Edits to a nanobody designed against a THUMP-like domain-containing protein

The target was a THUMP-like domain-containing protein from Propionibacteriaceae, or possibly one domain of it.

Target sequence: MAAPQAFVYEPDGAVVRAGLTDELARLLRADRLDAHAAYLTAPHHLPTPFAEAFAVSEVLPFDEKALRAWVRERGVGTLEIKKRGLDVDPAALRRRLKPKGRAAATLILTPSPSGALALVCSRA

Starting nanobody sequence, numbered sequentially: QVQLVESGGGLVRTGGSLRLSCAASGSTQYIIYMKWYRQAPGLQREWIATISTTGEEDYASSVEGRFTGSRENEETVYLYLNNLEPEDTAVYYCEVFNALEVQFYWGQGTQVTVSS

Structure prediction before any mutation:
Amino acid sequence: MAAPQAFVYEPDGAVVRAGLTDELARLLRADRLDAHAAYLTAPHHLPTPFAEAFAVSEVLPFDEKALRAWVRERGVGTLEIKKRGLDVDPAALRRRLKPKGRAAATLILTPSPSGALALVCSRA
Amino acid sequence: QVQLVESGGGLVRTGGSLRLSCAASGSTQYIIYMKWYRQAPGLQREWIATISTTGEEDYASSVEGRFTGSRENEETVYLYLNNLEPEDTAVYYCEVFNALEVQFYWGQGTQVTVSS
């Protein structure tokens, strides 16, 4: 397992259901962010049909007050929330974050070795 | 366990330019981006720019088109300040987040003063 690096991979659901996440990690030379949640991270981007790759531009603690402040600071109005391995309802969280600006952002919510994080990402 | 040192500030006339630098040392392997903030007297800190190790750059609307980030290596980032106005007068800080420690680090800042 590793702390978040420059790229995060979301394995395809079929890969996860087949129990092949660790095989994919070896192929990508990537590490798991969590023992159970199926997000992988690496300092590099390798294209693959077996995962969607995201470039990480910021890392935030998973804390609703911090996230709401961030959303306001960056003027985010279109907010995509992705998550695995956390007990949170993304649609309800999005409403509580009150995204009312003009910018778009994607957050990946994930457990990690140092606790739950929100990763500010773009599709690579 | 990250130390940050900002430098390159100074006094400049309206319309002038400066190059700020942010140098990181210590446990830098978990730094995947650097942010720039500024704080004018009596105001809260204002986010200015984020420069990631993947080359993504994001700027506050107040500085977009005038300020440009550049990454020299994993540990050093520059911020080029162009067409400076008196409203840009502030202490400029760089900030990183160490995801392993869940900890923010800031330097002591570098003063930019823009005179008319």

All structures and binding changes described here were predicted by computation, and none was measured.

Trial 1 made L100R in CDR3, where Leu100 lay against target Ala3 and formed a backbone hydrogen bond to target Ser114. The variant scored above the starting design and became the running best. Arg100 only grazed Ala3, while binder Thr50 gained a hydrogen bond to target Arg74. The local contacts did not explain the improvement.

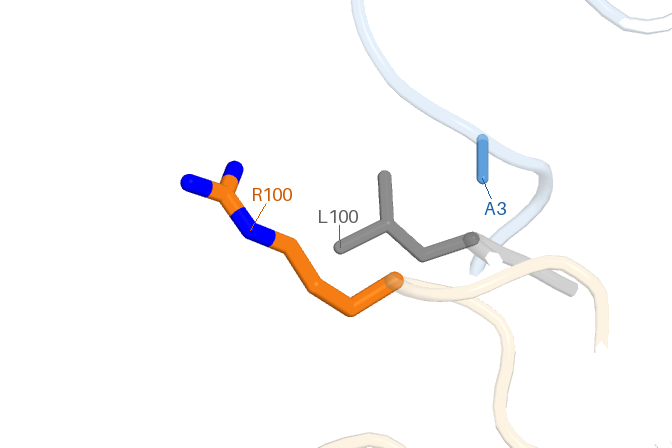
L100R near target Ala3, with the old binder laid onto the new pose (old side chain gray, new orange, target blue). Only one of the repeated predictions is pictured each time, with dashes for its possible hydrogen bonds; the text follows the consensus of the predictions, so the two can differ.

Trial 2 made Y33S/Q103K. In CDR1, Tyr33 covered target strand residues Ser57, Glu58 and Val59 and hydrogen-bonded to the Val59 backbone; Gln103 in CDR3 had no stable contact. The pair was predicted to be helpful and was kept. Ser33 hydrogen-bonded to the target Ser57 backbone and Lys103 stayed unengaged, while binder Thr54 and Glu56 lost links to target Ala55 and Ser122, respectively. A small polar residue may fit better against this strand, although neither edit was tested alone.

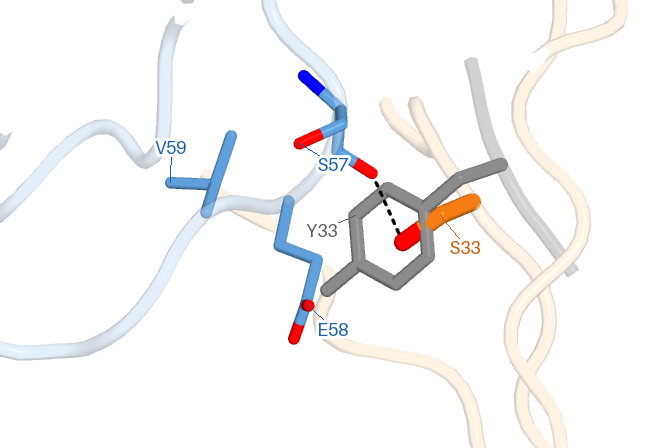
Y33S beside target Ser57, Glu58 and Val59.

Trial 3, S52A/E56I, changed two CDR2 residues that rested on target Ser57. It scored above the running best and replaced it. Both new side chains still met Ser57; binder Thr54 regained target Ala55, and binder Thr50 lost its bond to target Arg74. This patch may prefer a less polar, uncharged partner.

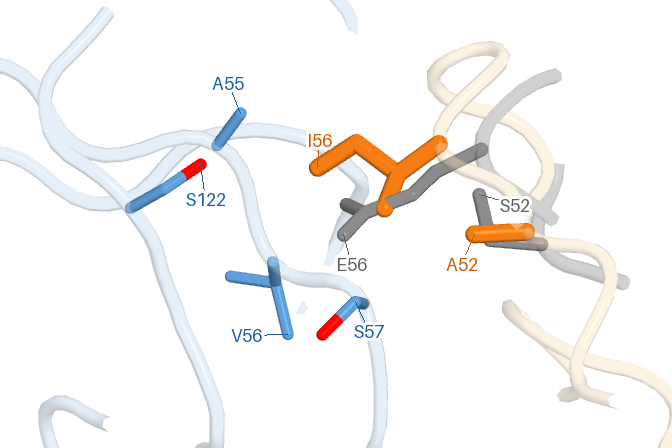
S52A/E56I with target Ala55, Val56, Ser57 and Ser122.

Trial 4 made I32G/F97V. Ile32 in CDR1 touched target Gln5, Val56 and Val59, and Phe97 in CDR3 touched target Val59, Leu60, Pro61 and Leu117. The variant scored far below the running best and was dropped. It could not be placed reliably on the target, probably because shrinking both side chains removed much of the hydrophobic core of the interface.

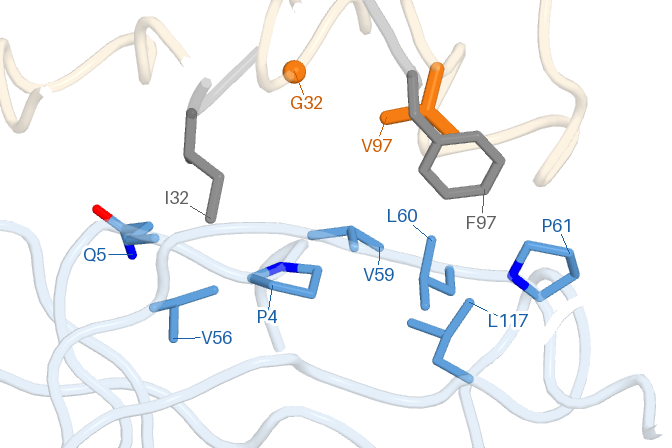
I32G/F97V with target Pro4, Gln5, Val56, Val59, Leu60, Pro61 and Leu117.

Trial 5, I56S/F104E, altered Ile56, which contacted target Ser57, and CDR3 Phe104, which contacted target Pro61. The edits were predicted to be harmless but brought no gain and were not kept. Ser56 only brushed Ser57, Glu104 had no lasting partner, and binder Thr54 lost target Ala55. Neither hydrophobic side chain therefore seemed essential.

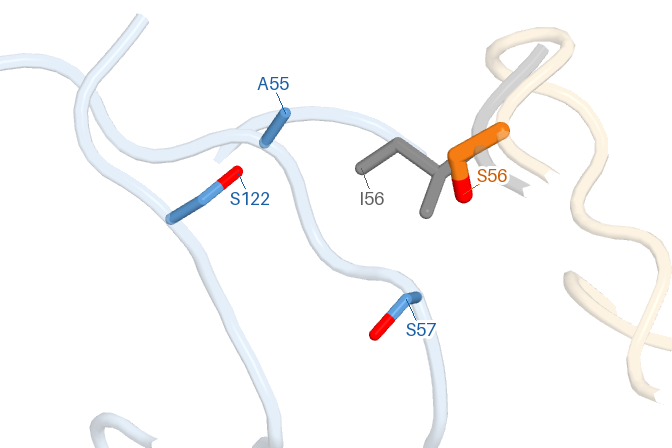
I56S near target Ala55, Ser57 and Ser122.

Trial 6 made S33T/T53M. Ser33 hydrogen-bonded to the target Ser57 backbone, and Thr53 in CDR2 lightly touched target Ala6. The pair was predicted to be harmful and was discarded. Thr33 kept the bond and added packing against target Ser57 and Glu58, whereas Met53 made no persistent contact. The extra methyl group may have crowded the strand, but the methionine could also have been responsible.

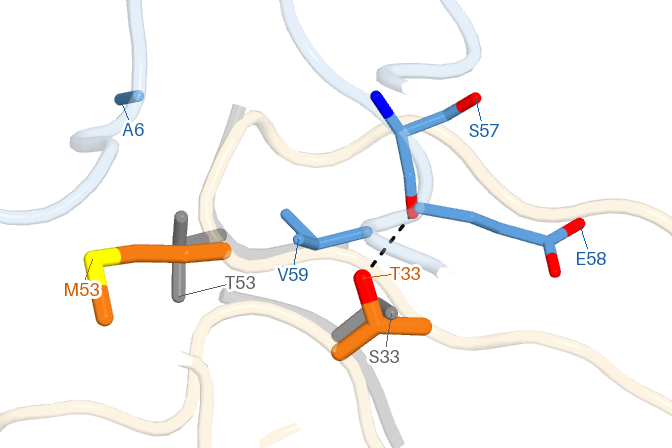
S33T/T53M with target Ala6, Ser57, Glu58 and Val59.

Trial 7 made T54Q/A99K. Thr54 in CDR2 sat against target Ala6 and Ala55, and Ala99 in CDR3 against target Pro4. The result scored far below the running best, which stood. Gln54 reached target Ala6, Phe7 and the Val56 backbone, and Lys99 met target Ala3 and Pro4, each adding a hydrogen bond. Binder Tyr30, however, lost target Ala3. The longer side chains may have disturbed the fit around the target's N-terminal loop.

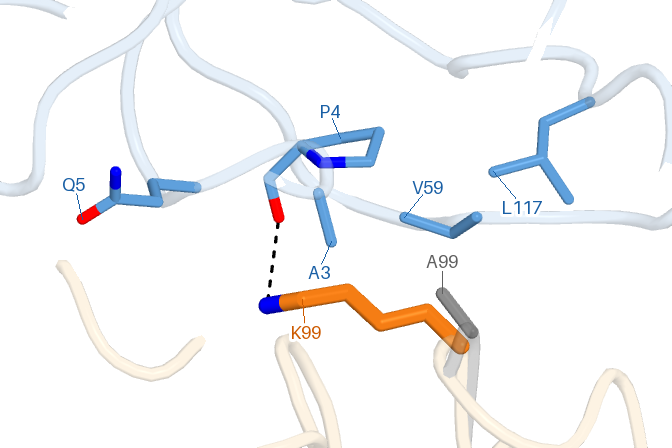
A99K with target Ala3, Pro4, Gln5, Val59 and Leu117.

Trial 8 made the single edit A52L, at the alanine lying against target Ser57. It was predicted to be very harmful and was rejected. No dependable bound arrangement emerged, suggesting that the space against the strand was too tight for leucine.

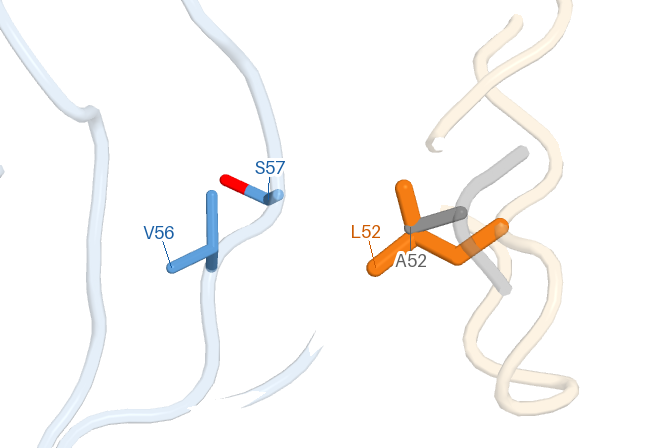
A52L beside target Val56 and Ser57.

Trial 9, I56D/F97L, replaced the isoleucine on target Ser57 and the ring spanning target Val59, Leu60, Pro61 and Leu117. It scored below the running best and was set aside. Asp56 skimmed target Ser57 and Ser122, and Leu97 retained only Val59, although binder Val102 picked up Pro61 and Leu117. Poorer coverage of the hydrophobic patch, the return of negative charge at binder position 56, or both could account for the loss.

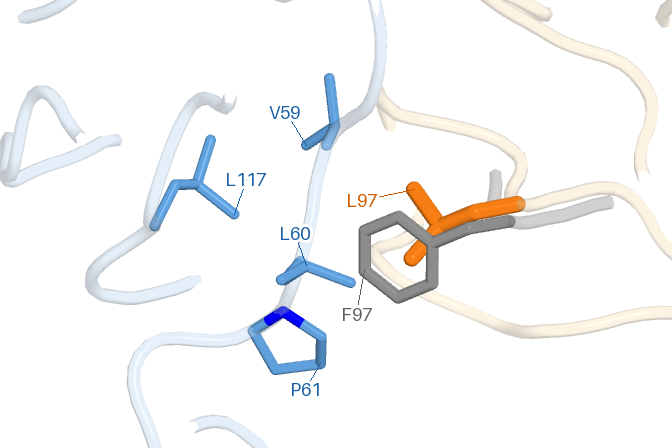
F97L with target Val59, Leu60, Pro61 and Leu117.

Trial 10 made T54D/A99P, where Thr54 met target Ala6 and Ala55 and Ala99 met target Pro4. The pair was predicted to be strongly harmful and was not retained. Neither new residue held a stable contact. Aspartate is costly to bury beside alanines, and proline may have distorted CDR3.

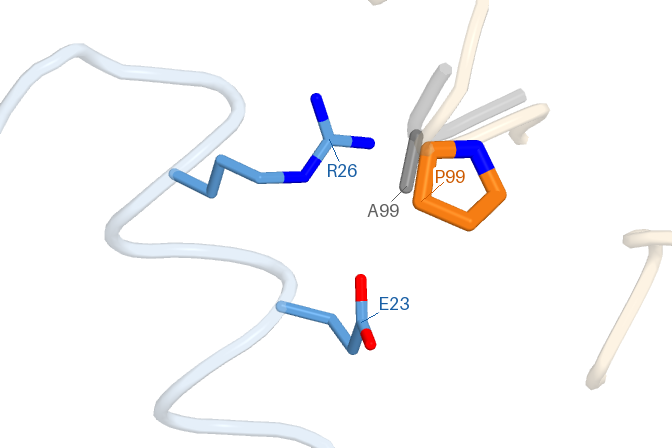
A99P with target Glu23 and Arg26, the old binder laid onto the new pose.

Trial 11, A52Q/F104I, changed the residues resting on target Ser57 and Pro61, respectively. It scored below the running best and was dropped. Gln52 still touched Ser57, but binder Thr54 and Ile56 lost their packing. Ile104 disengaged, while binder Val102 gained target Pro61 and Leu117. Consistent with trial 8, a larger residue at binder position 52 may have pushed CDR2 away.

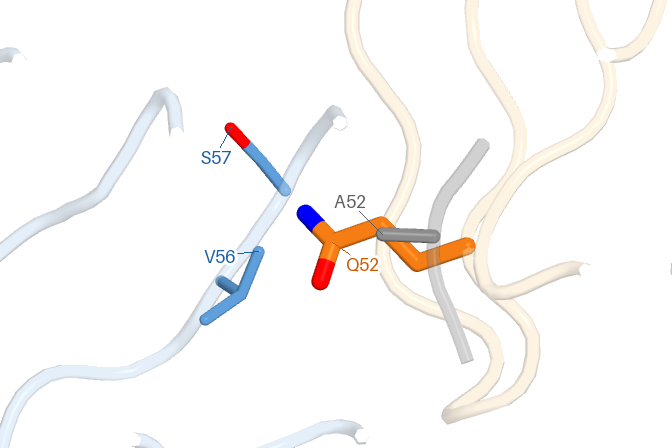
A52Q beside target Val56 and Ser57.

Trial 12 made T50S in CDR2, where Thr50 leaned on target Glu58. The variant scored about level with the running best and was not adopted. Ser50 hydrogen-bonded to Arg74 in a target helix, but binder Ser33 lost its bond to the strand and binder Thr54 lost target Ala55. The gain and losses may have cancelled.

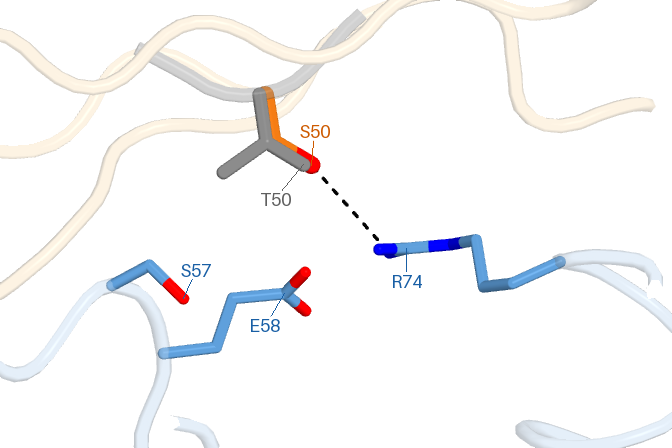
T50S with target Ser57, Glu58 and Arg74.

Trial 13 made T53F/R100Y. Thr53 grazed target Ala6, and the Arg100 backbone by now hydrogen-bonded to target Ser114. The edits were predicted to be harmless, leaving the running best unchanged. Phe53 found no steady partner and Tyr100 kept the bond, which presumably depended little on the side chain.

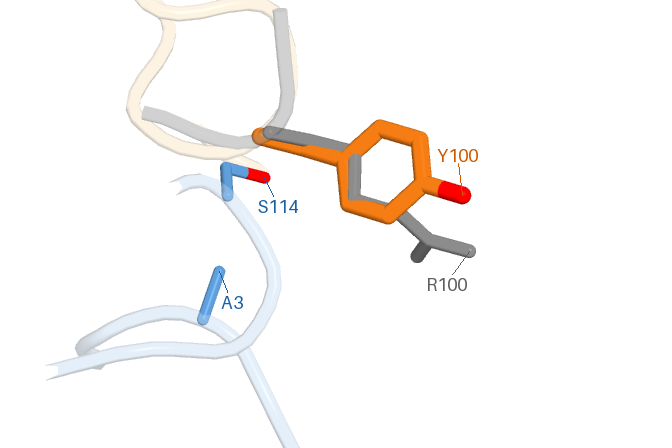
R100Y near target Ala3 and Ser114.

Trial 14 made A99S/V102L in CDR3, where Ala99 contacted target Pro4 and Val102 contacted target Ser114. The pair scored above the running best and was carried forward. Ser99 lightly touched target Ala3, Pro4, Val59, Ser114 and Leu117. Leu102 covered target Ser114 and Gly115, and binder Phe104 gained target Leu60. Leucine may have filled space beside the target loop while serine remained small enough to fit, but their contributions were not separated.

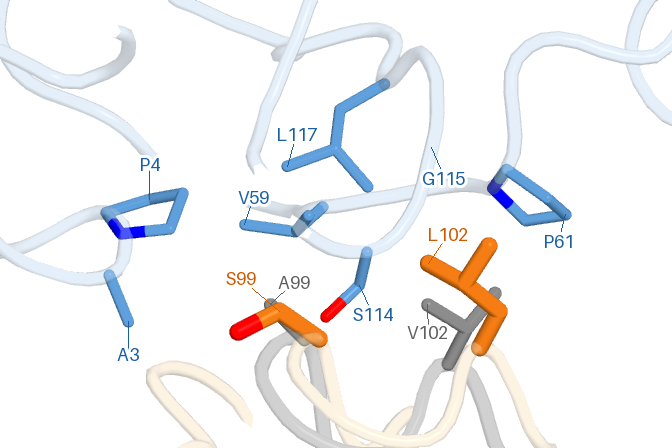
A99S/V102L with target Ala3, Pro4, Val59, Pro61, Ser114, Gly115 and Leu117.

Trial 15 made K35R/F97W. Lys35 in CDR1 formed a salt bridge with target Glu58, close to the likewise positive target Arg74, and Phe97 covered target Val59, Leu60, Pro61 and Leu117. The variant scored far below the running best and was discarded. Arg35 had the same charged neighbors, but Trp97 kept only Val59 and binder Phe104 lost Leu60. A poor fit of the larger ring seemed the likelier cause, though arginine could have contributed.

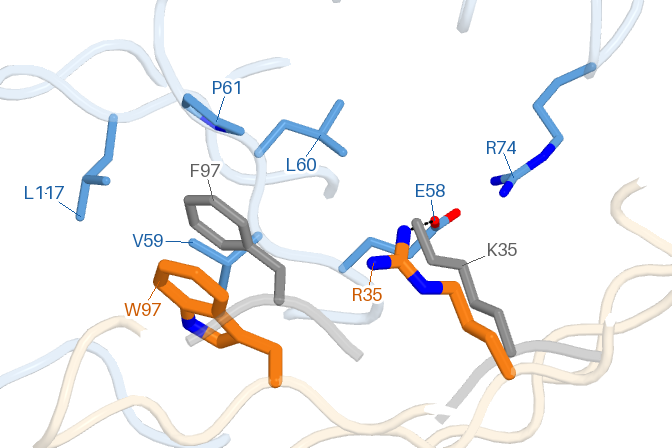
K35R/F97W with target Glu58, Val59, Leu60, Pro61, Arg74 and Leu117.

Trial 16, F97Y/S99E, altered the same phenylalanine and the serine loosely surrounded by target Pro4, Val59 and nearby residues. It was predicted to be very harmful and was not kept. Tyr97 held target Val59, Leu60 and Pro61 but lost Leu117, Glu99 pressed against target Pro4 and Val59, and binder Phe104 lost Leu60. A hydroxyl and a carboxylate were probably ill suited to this nonpolar surface.

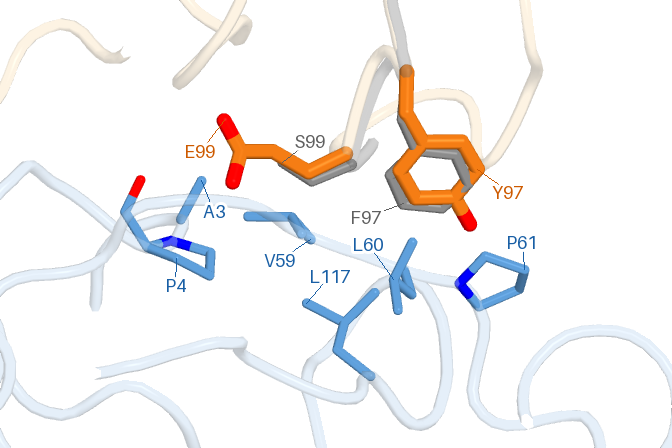
F97Y/S99E with target Ala3, Pro4, Val59, Leu60, Pro61 and Leu117.

The best design overall came from trial 14 and carried Y33S/S52A/E56I/A99S/L100R/V102L. It scored far above the start, with a confidently predicted interface.

Final sequence: QVQLVESGGGLVRTGGSLRLSCAASGSTQYIISMKWYRQAPGLQREWIATIATTGIEDYASSVEGRFTGSRENEETVYLYLNNLEPEDTAVYYCEVFNSRELKFYWGQGTQVTVSS

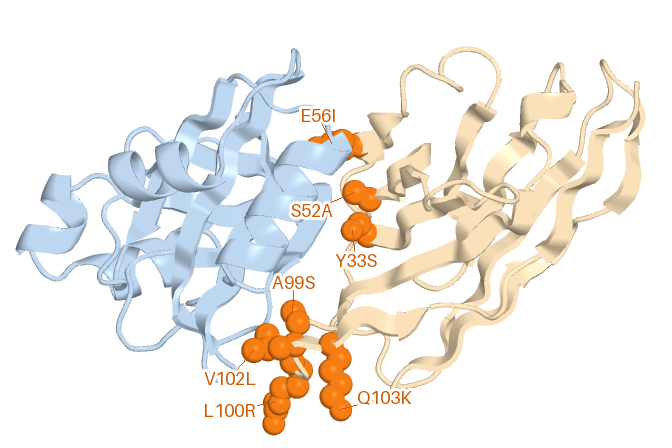
The final complex, with the target pale blue, the binder pale orange and side chains that differ from the start as orange spheres.

The predictions favored a binder with a hydrophobic core on the target strand from Ala55 to Pro61, supplied by binder Ile32 and Phe97. Every replacement of Phe97 scored lower, though each came with a second edit. Around this core, binder Ser33 hydrogen-bonded to the strand backbone, binder Lys35 paired with target Glu58, and framework Tyr37 and Trp47 met the target helix bearing Glu73 and Arg74. Binder Leu102 and the backbone at binder position 100 held the target loop at Ser114.

Small side chains were favored at binder positions 33, 52, 54 and 99, with single-edit evidence only at 52, whereas positions 50, 53, 56, 100 and 104 tolerated some change. The predictions argued against bulk at 52 and, less directly, against long or charged residues at 54 and 99, proline at 99, and anything smaller, larger or more polar than phenylalanine at 97.